Scientist: The target is a YacL family protein from Vibrio: MEYEFTRNIFLGEYYVRCEMGYEVVARWLQEEIATSSDKIEQINEIISQSKSNPTKTFQYLGQEISVVFEDGEVLIRENCTGQPLELEEDFSIYESESESSCGLVDFESFLASWSEFIR

The starting binder is this nanobody: QVQLQESGGGLVQAGGSLRLSCAASGTSVIINIMGWYRQAPGKEREFVATIKILGKTNYADSVKGRFTISRDNAKNTVYLQMNSLKPEDTAVYYCAVETLRGNVPADTERYWGQGTQVTVSS

Here is the predicted structure of the unmutated complex.
Amino acid sequence: MEYEFTRNIFLGEYYVRCEMGYEVVARWLQEEIATSSDKIEQINEIISQSKSNPTKTFQYLGQEISVVFEDGEVLIRENCTGQPLELEEDFSIYESESESSCGLVDFESFLASWSEFIR
Amino acid sequence: QVQLQESGGGLVQAGGSLRLSCAASGTSVIINIMGWYRQAPGKEREFVATIKILGKTNYADSVKGRFTISRDNAKNTVYLQMNSLKPEDTAVYYCAVETLRGNVPADTERYWGQGTQVTVSS
Repeated sequence: MEYEFTRNIFLGEYYVRCEMGYEVVARWLQEEIATSSDKIEQINEIISQSKSNPTKTFQYLGQEISVVFEDGEVLIRENCTGQPLELEEDFSIYESESESSCGLVDFESFLASWSEFIR
Repeated sequence: QVQLQESGGGLVQAGGSLRLSCAASGTSVIINIMGWYRQAPGKEREFVATIKILGKTNYADSVKGRFTISRDNAKNTVYLQMNSLKPEDTAVYYCAVETLRGNVPADTERYWGQGTQVTVSS
């Protein structure tokens, strides 16, 4: 997964851009985590526990986007992903673009790069 | 409310095949750990197969190579393809869903279907 971090000094804002297919990861980092050191510490603890308990499934719940840690992989997904709506199967088609996955090592590096960037 | 509805059970001769279905409502089969269990008369319910959130599958030794668990997101359904059936496979088969609660590990909640009878005759 390739990514870029940008700071707008005039607005005091941070922007996250990820390669095509990883837009939900960029949204998660920017909207759910932002510059919260407490949230970053919580996720690093979950990563540590996931490494120590490789057969267990872990998660980090966000308001709109959540993260699942399973078998050395990380899935980032919108909270509505995979929930059938009584309305239409069309939402199922759009939901295929509402999640992305990467290796645990790559995810850990991504989060560490963010932590360094917002220092 | 989470509900699971199994179907596809029945009577089959040894060596035959069956496919069980588990239709889920109130949750999604791809955001939970899904599994199949079975209970023969006078025995405790035993693990058969599981499919985890990211798709890894695990099987009990007694069914490995003969049974295949799978899921279909569009139909919100989990399947158990059972091949080379033996009389020992006779049981009520239950679908199970394990939902994750909170951010800490091991806090799961399990829900069961009503079960479907599979009978394998000699």

The structures and the effects of each sequence change are inferred by computation, not measured.

Numbering each chain sequentially, what does K56→F/E98→D do to the binder?

Colleague: The design is predicted to bind better and becomes the baseline. In CDR2, K56 rested against target D71 alone, whereas F56 spreads over target E70, D71 and E73, as a broad ring can. Position 98 in CDR3 has no lasting contact either way, and binder V104 gains one with target I46. The ring is the likelier contributor, though the mutations come together.

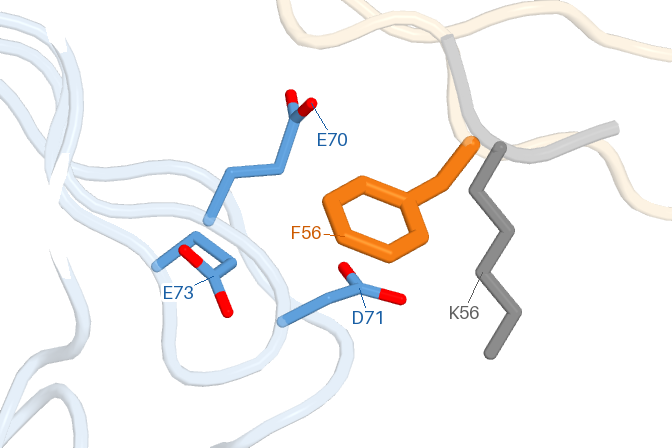
Binder K56→F beside target E70, D71 and E73, with the old side chain gray, the new one orange and target residues blue. Throughout, dashed lines are the polar contacts of just the one model drawn; only those that persist from model to model count as bonds in the text.

Scientist: What about P105→G, in CDR3?

Colleague: It is expected to be a stronger binder and is carried forward. Proline only grazed target F58, while glycine forms a hydrogen bond between its backbone and that of target Q59. Binder N103 now pairs backbones with target L61, and binder V104 takes over its contact with target Y60. Glycine's flexibility and backbone NH, which proline lacks, probably let the loop align with this strand.

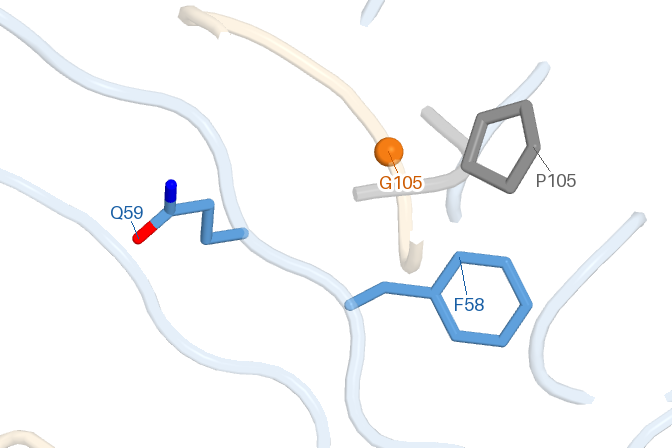
Binder P105→G beside target F58 and Q59.

Scientist: How does K52→I/L54→N fare in CDR2?

Colleague: It is predicted to bind far worse, and no reliable placement emerges. K52 had a salt bridge to target D71 and a hydrogen bond to the backbone of target T55. L54 lay against target V68, E70, E73 and L75. Isoleucine cannot supply the charge and asparagine is a poor partner for nonpolar residues, so either could be responsible.

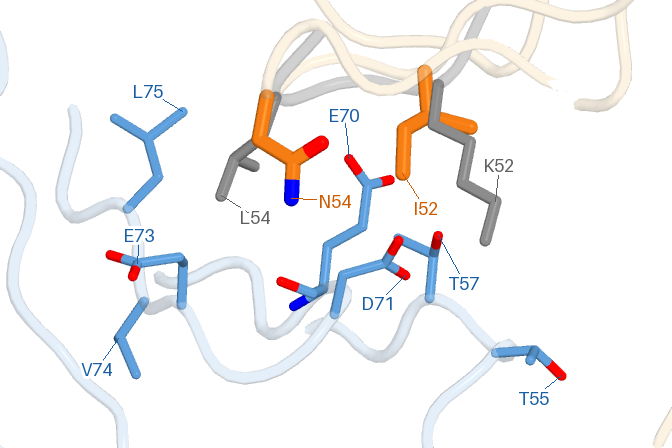
Binder L54→N/K52→I laid onto the baseline pose, near target T55, E70, D71 and L75.

Scientist: And F56→I/G105→Q?

Colleague: That is expected to be a weaker binder. I56 keeps target D71 but loses target E70 and E73. Q105 merely brushes target T57 and F58, and the backbone pairings with target Q59 and L61 disappear. Both the lost ring and the looser alignment of CDR3 may contribute.

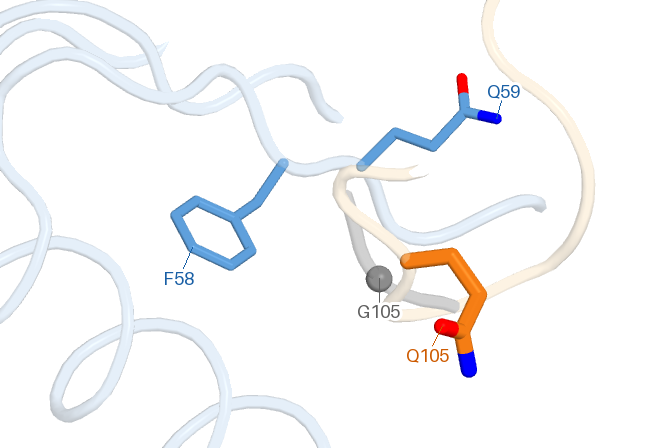
Binder G105→Q beside target F58 and Q59.

Scientist: What happens with I30→R/R101→N/A106→V?

Colleague: This design is predicted to bind much worse. In CDR1, R30 forms a salt bridge with target E99, but gives up I30's backbone hydrogen bond to target R77 and its contact with target G82. In CDR3, position 101 stays marginal, and V106 only skims the surface where A106 sat against target K56 and F58. The backbone pairings with target Q59 and L61 go too, and the new salt bridge apparently cannot compensate.

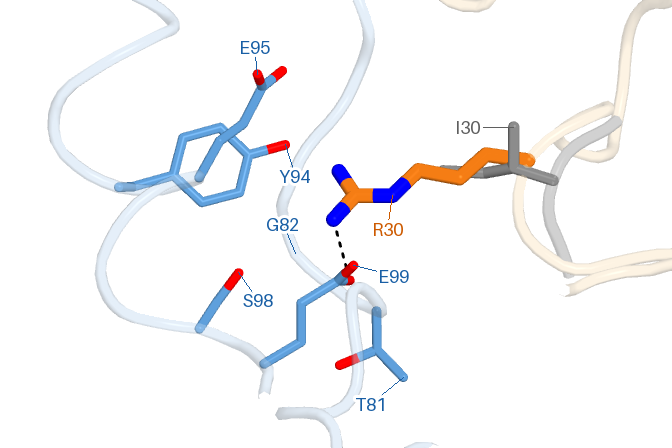
Binder I30→R with nearby target residues including G82 and E99.

Scientist: What does S28→R/I53→V/L54→F give?

Colleague: It is expected to be a far weaker binder, with no dependable bound structure. S28 in CDR1 hydrogen-bonded to the backbone of target G82. I53 and L54 both touched target V68 and bonded through their backbones to target E70. The replacements at 53 and 54 remain hydrophobic, so shape may matter there, although the arginine could also be to blame.

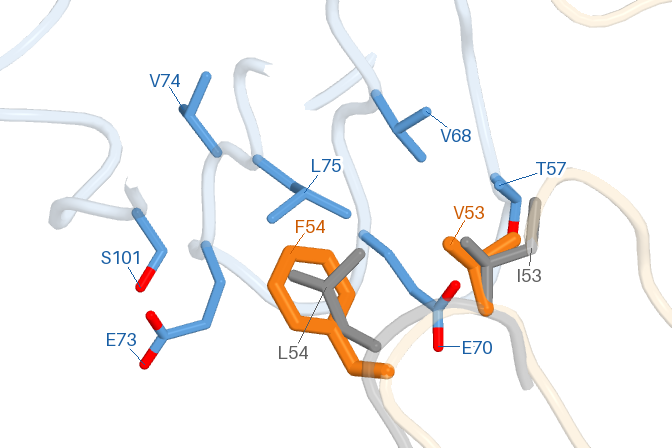
Binder L54→F/I53→V near target V68, E70, E73 and L75.

Scientist: And S28→A/L54→M/F56→N?

Colleague: It is predicted to bind far worse, and the binder shifts position. M54 reaches further than leucine did, adding target F69 and V74. But A28 loses target G82, N56 hardly reaches target D71, and binder K52 trades its bonds to target T55 and D71 for a salt bridge with target E70. Wider contact at one residue can accompany a poorer interface overall.

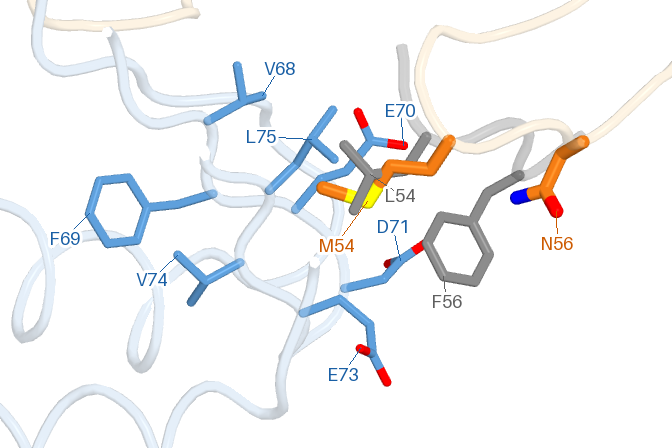
Binder L54→M/F56→N near target V68, F69, D71, V74 and L75.

Scientist: How about I53→L/G55→S/N103→A?

Colleague: The result is expected to be a much weaker binder, and its position on the target is uncertain. In the baseline, I53 meets target V68, G55 just grazes target E70, and N103 lies along target L61. Leucine's different branching or the loss of glycine's flexibility might disturb CDR2, but the contacts cannot single out a cause.

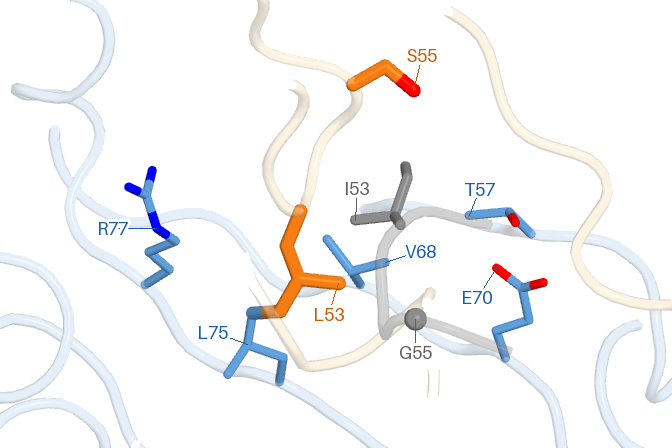
Binder I53→L/G55→S near target T57, V68, E70 and L75.

Scientist: What does K52→L do alone?

Colleague: It is predicted to bind far worse. Leucine still touches target E70, but cannot form the salt bridge to target D71 or the hydrogen bond to target T55. Binder I33 and I53 gain contact with target T57, while binder A106 loses target K56. This isolates position 52 and suggests that lysine's charged tip matters beside this acidic patch.

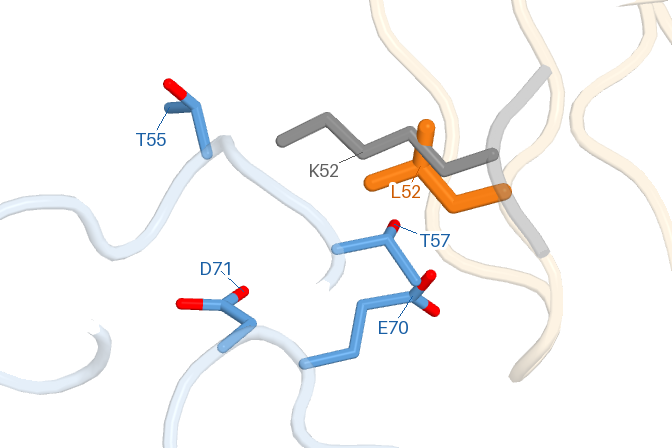
Binder K52→L beside target T55, T57, E70 and D71.

Scientist: What about I33→D/L100→F?

Colleague: That design is expected to be a weaker binder. In CDR1, D33 turns a faint contact with target T57 into a hydrogen bond, but brings a negative charge close to target E70. In CDR3, F100 adds target F58 to leucine's contacts with target T57 and Q59, while binder G102 loses its hydrogen bond to target Q59. Charge repulsion may outweigh the gains.

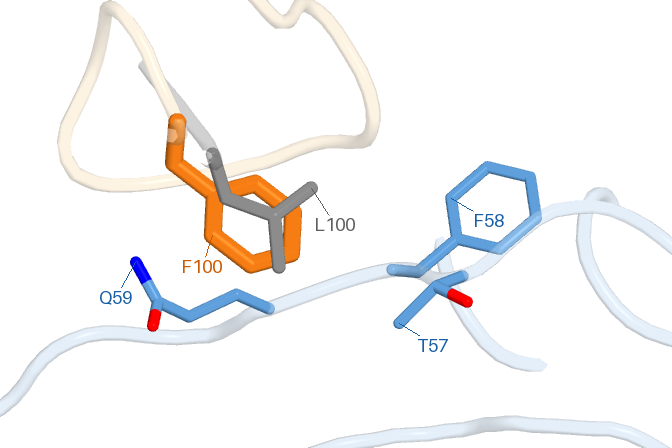
Binder L100→F beside target T57, F58 and Q59.

Scientist: And F56→Y/L100→I/G102→A?

Colleague: It is predicted to bind much worse. I100 and A102 keep their predecessors' contacts, while Y56 retains target D71 and loses target E70 and E73. The added hydroxyl may displace the ring, but the contacts do not fully explain so large a drop.

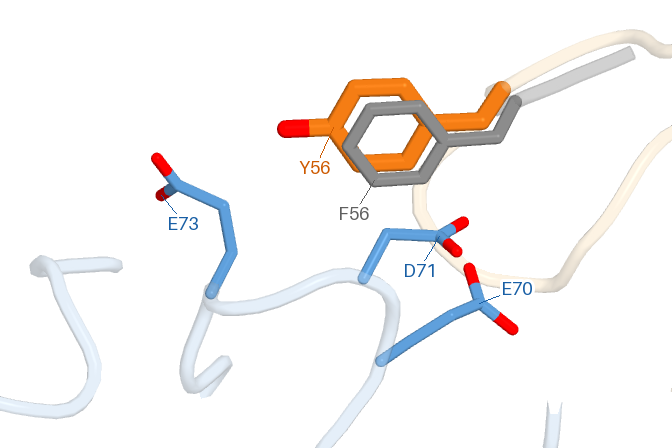
Binder F56→Y beside target E70, D71 and E73.

Scientist: How does I31→Y/L100→A/R101→K fare?

Colleague: It is expected to be a stronger binder, and all three mutations enter the baseline. In CDR1, I31 touched only target R77. Y31 covers target R77, N79 and C80 and hydrogen-bonds to the backbone of target E78, a job suited to a ring with a polar tip. A100 makes only light contact and K101 has none that persists. Binder G102 loses its bond to target Q59, which binder I53 now touches. Tyrosine plausibly drives the gain, though no design isolates it.

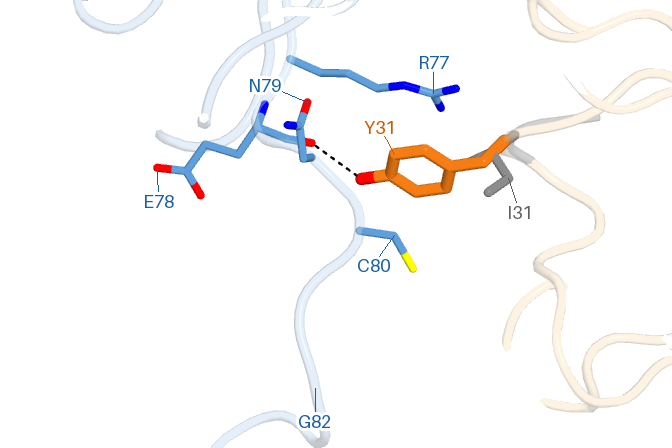
Binder I31→Y beside target R77, E78, N79, C80 and G82.

Scientist: What does G102→E do?

Colleague: It is predicted to bind about as well, so the baseline keeps glycine. Either residue only brushes target L61, suggesting that this CDR3 side chain contributes little here.

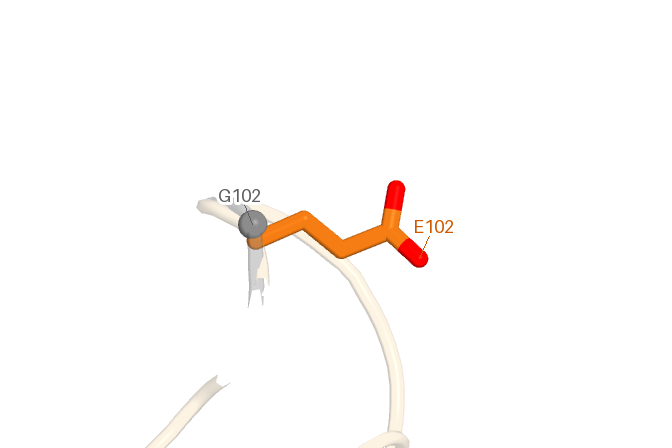
Binder G102→E, with no target residue close enough to be drawn.

Scientist: And I53→K/G105→Y?

Colleague: This is expected to be a far weaker binder, without a trustworthy placement. I53 nestled against target T57, Q59 and V68, and G105 paired with the backbone of target Q59. Lysine would bring charge into a partly nonpolar site, and tyrosine might crowd the strand pairing.

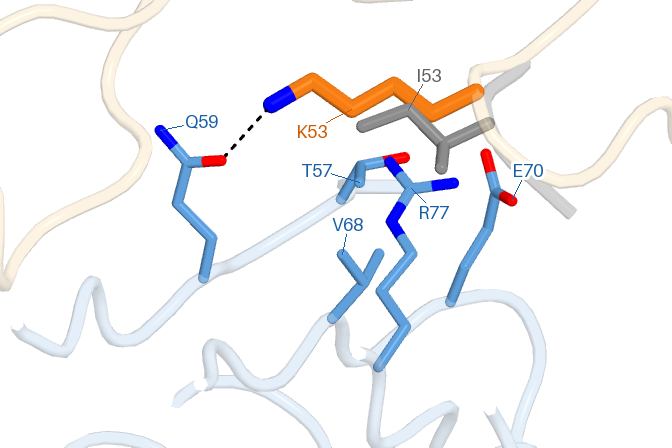
Binder I53→K near target T57, Q59, V68 and E70.

Scientist: What happens with Y31→G/I53→Q/A100→Q?

Colleague: It is predicted to bind far worse, and no clear binding arrangement appears. Glycine removes the ring that covered target R77, N79 and C80, while Q53 would put a polar amide by target V68. A100 had little contact to lose, so the other two mutations seem likelier causes.

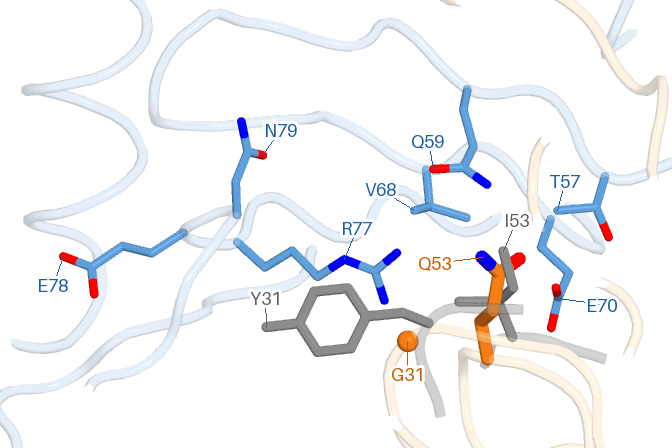
Binder I53→Q/Y31→G near target Q59, V68, R77 and N79.

Scientist: How about Y31→S/L54→K/G105→V?

Colleague: It is expected to be a much weaker binder and cannot be placed reliably. Serine is probably too short to replace tyrosine's contacts, lysine puts charge where leucine met target V68 and L75, and valine may hinder backbone pairing with target Q59. All three loops change, so their shares cannot be separated.

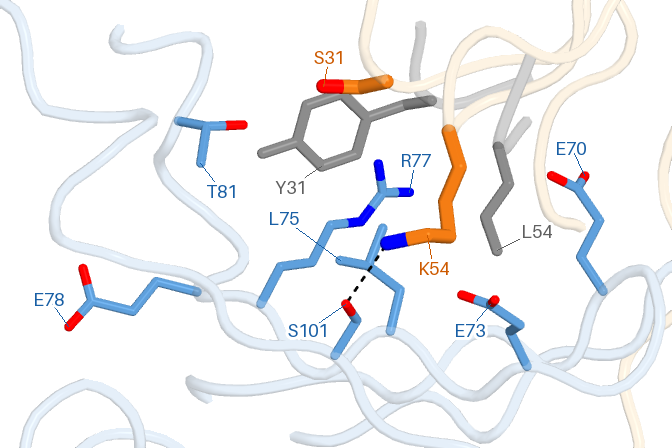
Binder L54→K/Y31→S near target E70, E73, L75, R77 and E78.

Scientist: Which design comes out best overall?

Colleague: The one carrying I31→Y/K56→F/E98→D/L100→A/R101→K/P105→G. It is predicted to bind far better than the start, with a confidently modelled interface. Its sequence is: QVQLQESGGGLVQAGGSLRLSCAASGTSVIYNIMGWYRQAPGKEREFVATIKILGFTNYADSVKGRFTISRDNAKNTVYLQMNSLKPEDTAVYYCAVDTAKGNVGADTERYWGQGTQVTVSS

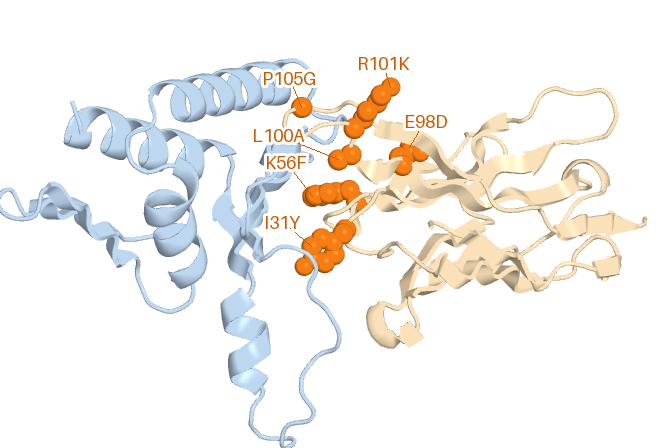
The final complex, with the target pale blue, the binder pale orange and side chains that differ from the start as orange spheres.

Scientist: So what does this target want from a binder?

Colleague: The predictions favor a grip by all three loops. In CDR2, they favor lysine at 52 for target T55 and D71, isoleucine at 53 and leucine at 54 over the patch around target V68 and L75, and phenylalanine at 56 across target E70, D71 and E73. In CDR1, tyrosine at 31 suits target R77 through C80, with I30 bonding through its backbone to target R77. In CDR3, G105 and N103 pair with the backbone of target Q59 and L61, while V104 meets target I46 and Y60, and A106 rests on target F58. Position 102 tolerates glutamate.

The evidence is cleanest for K52 and G105, since the other preferences rest on combined mutations. The predictions argue against removing the charge at 52, polar or reshaped side chains at 53, 54 and 56, small residues at 31, an acid at 33 near target E70, and bulk at 105.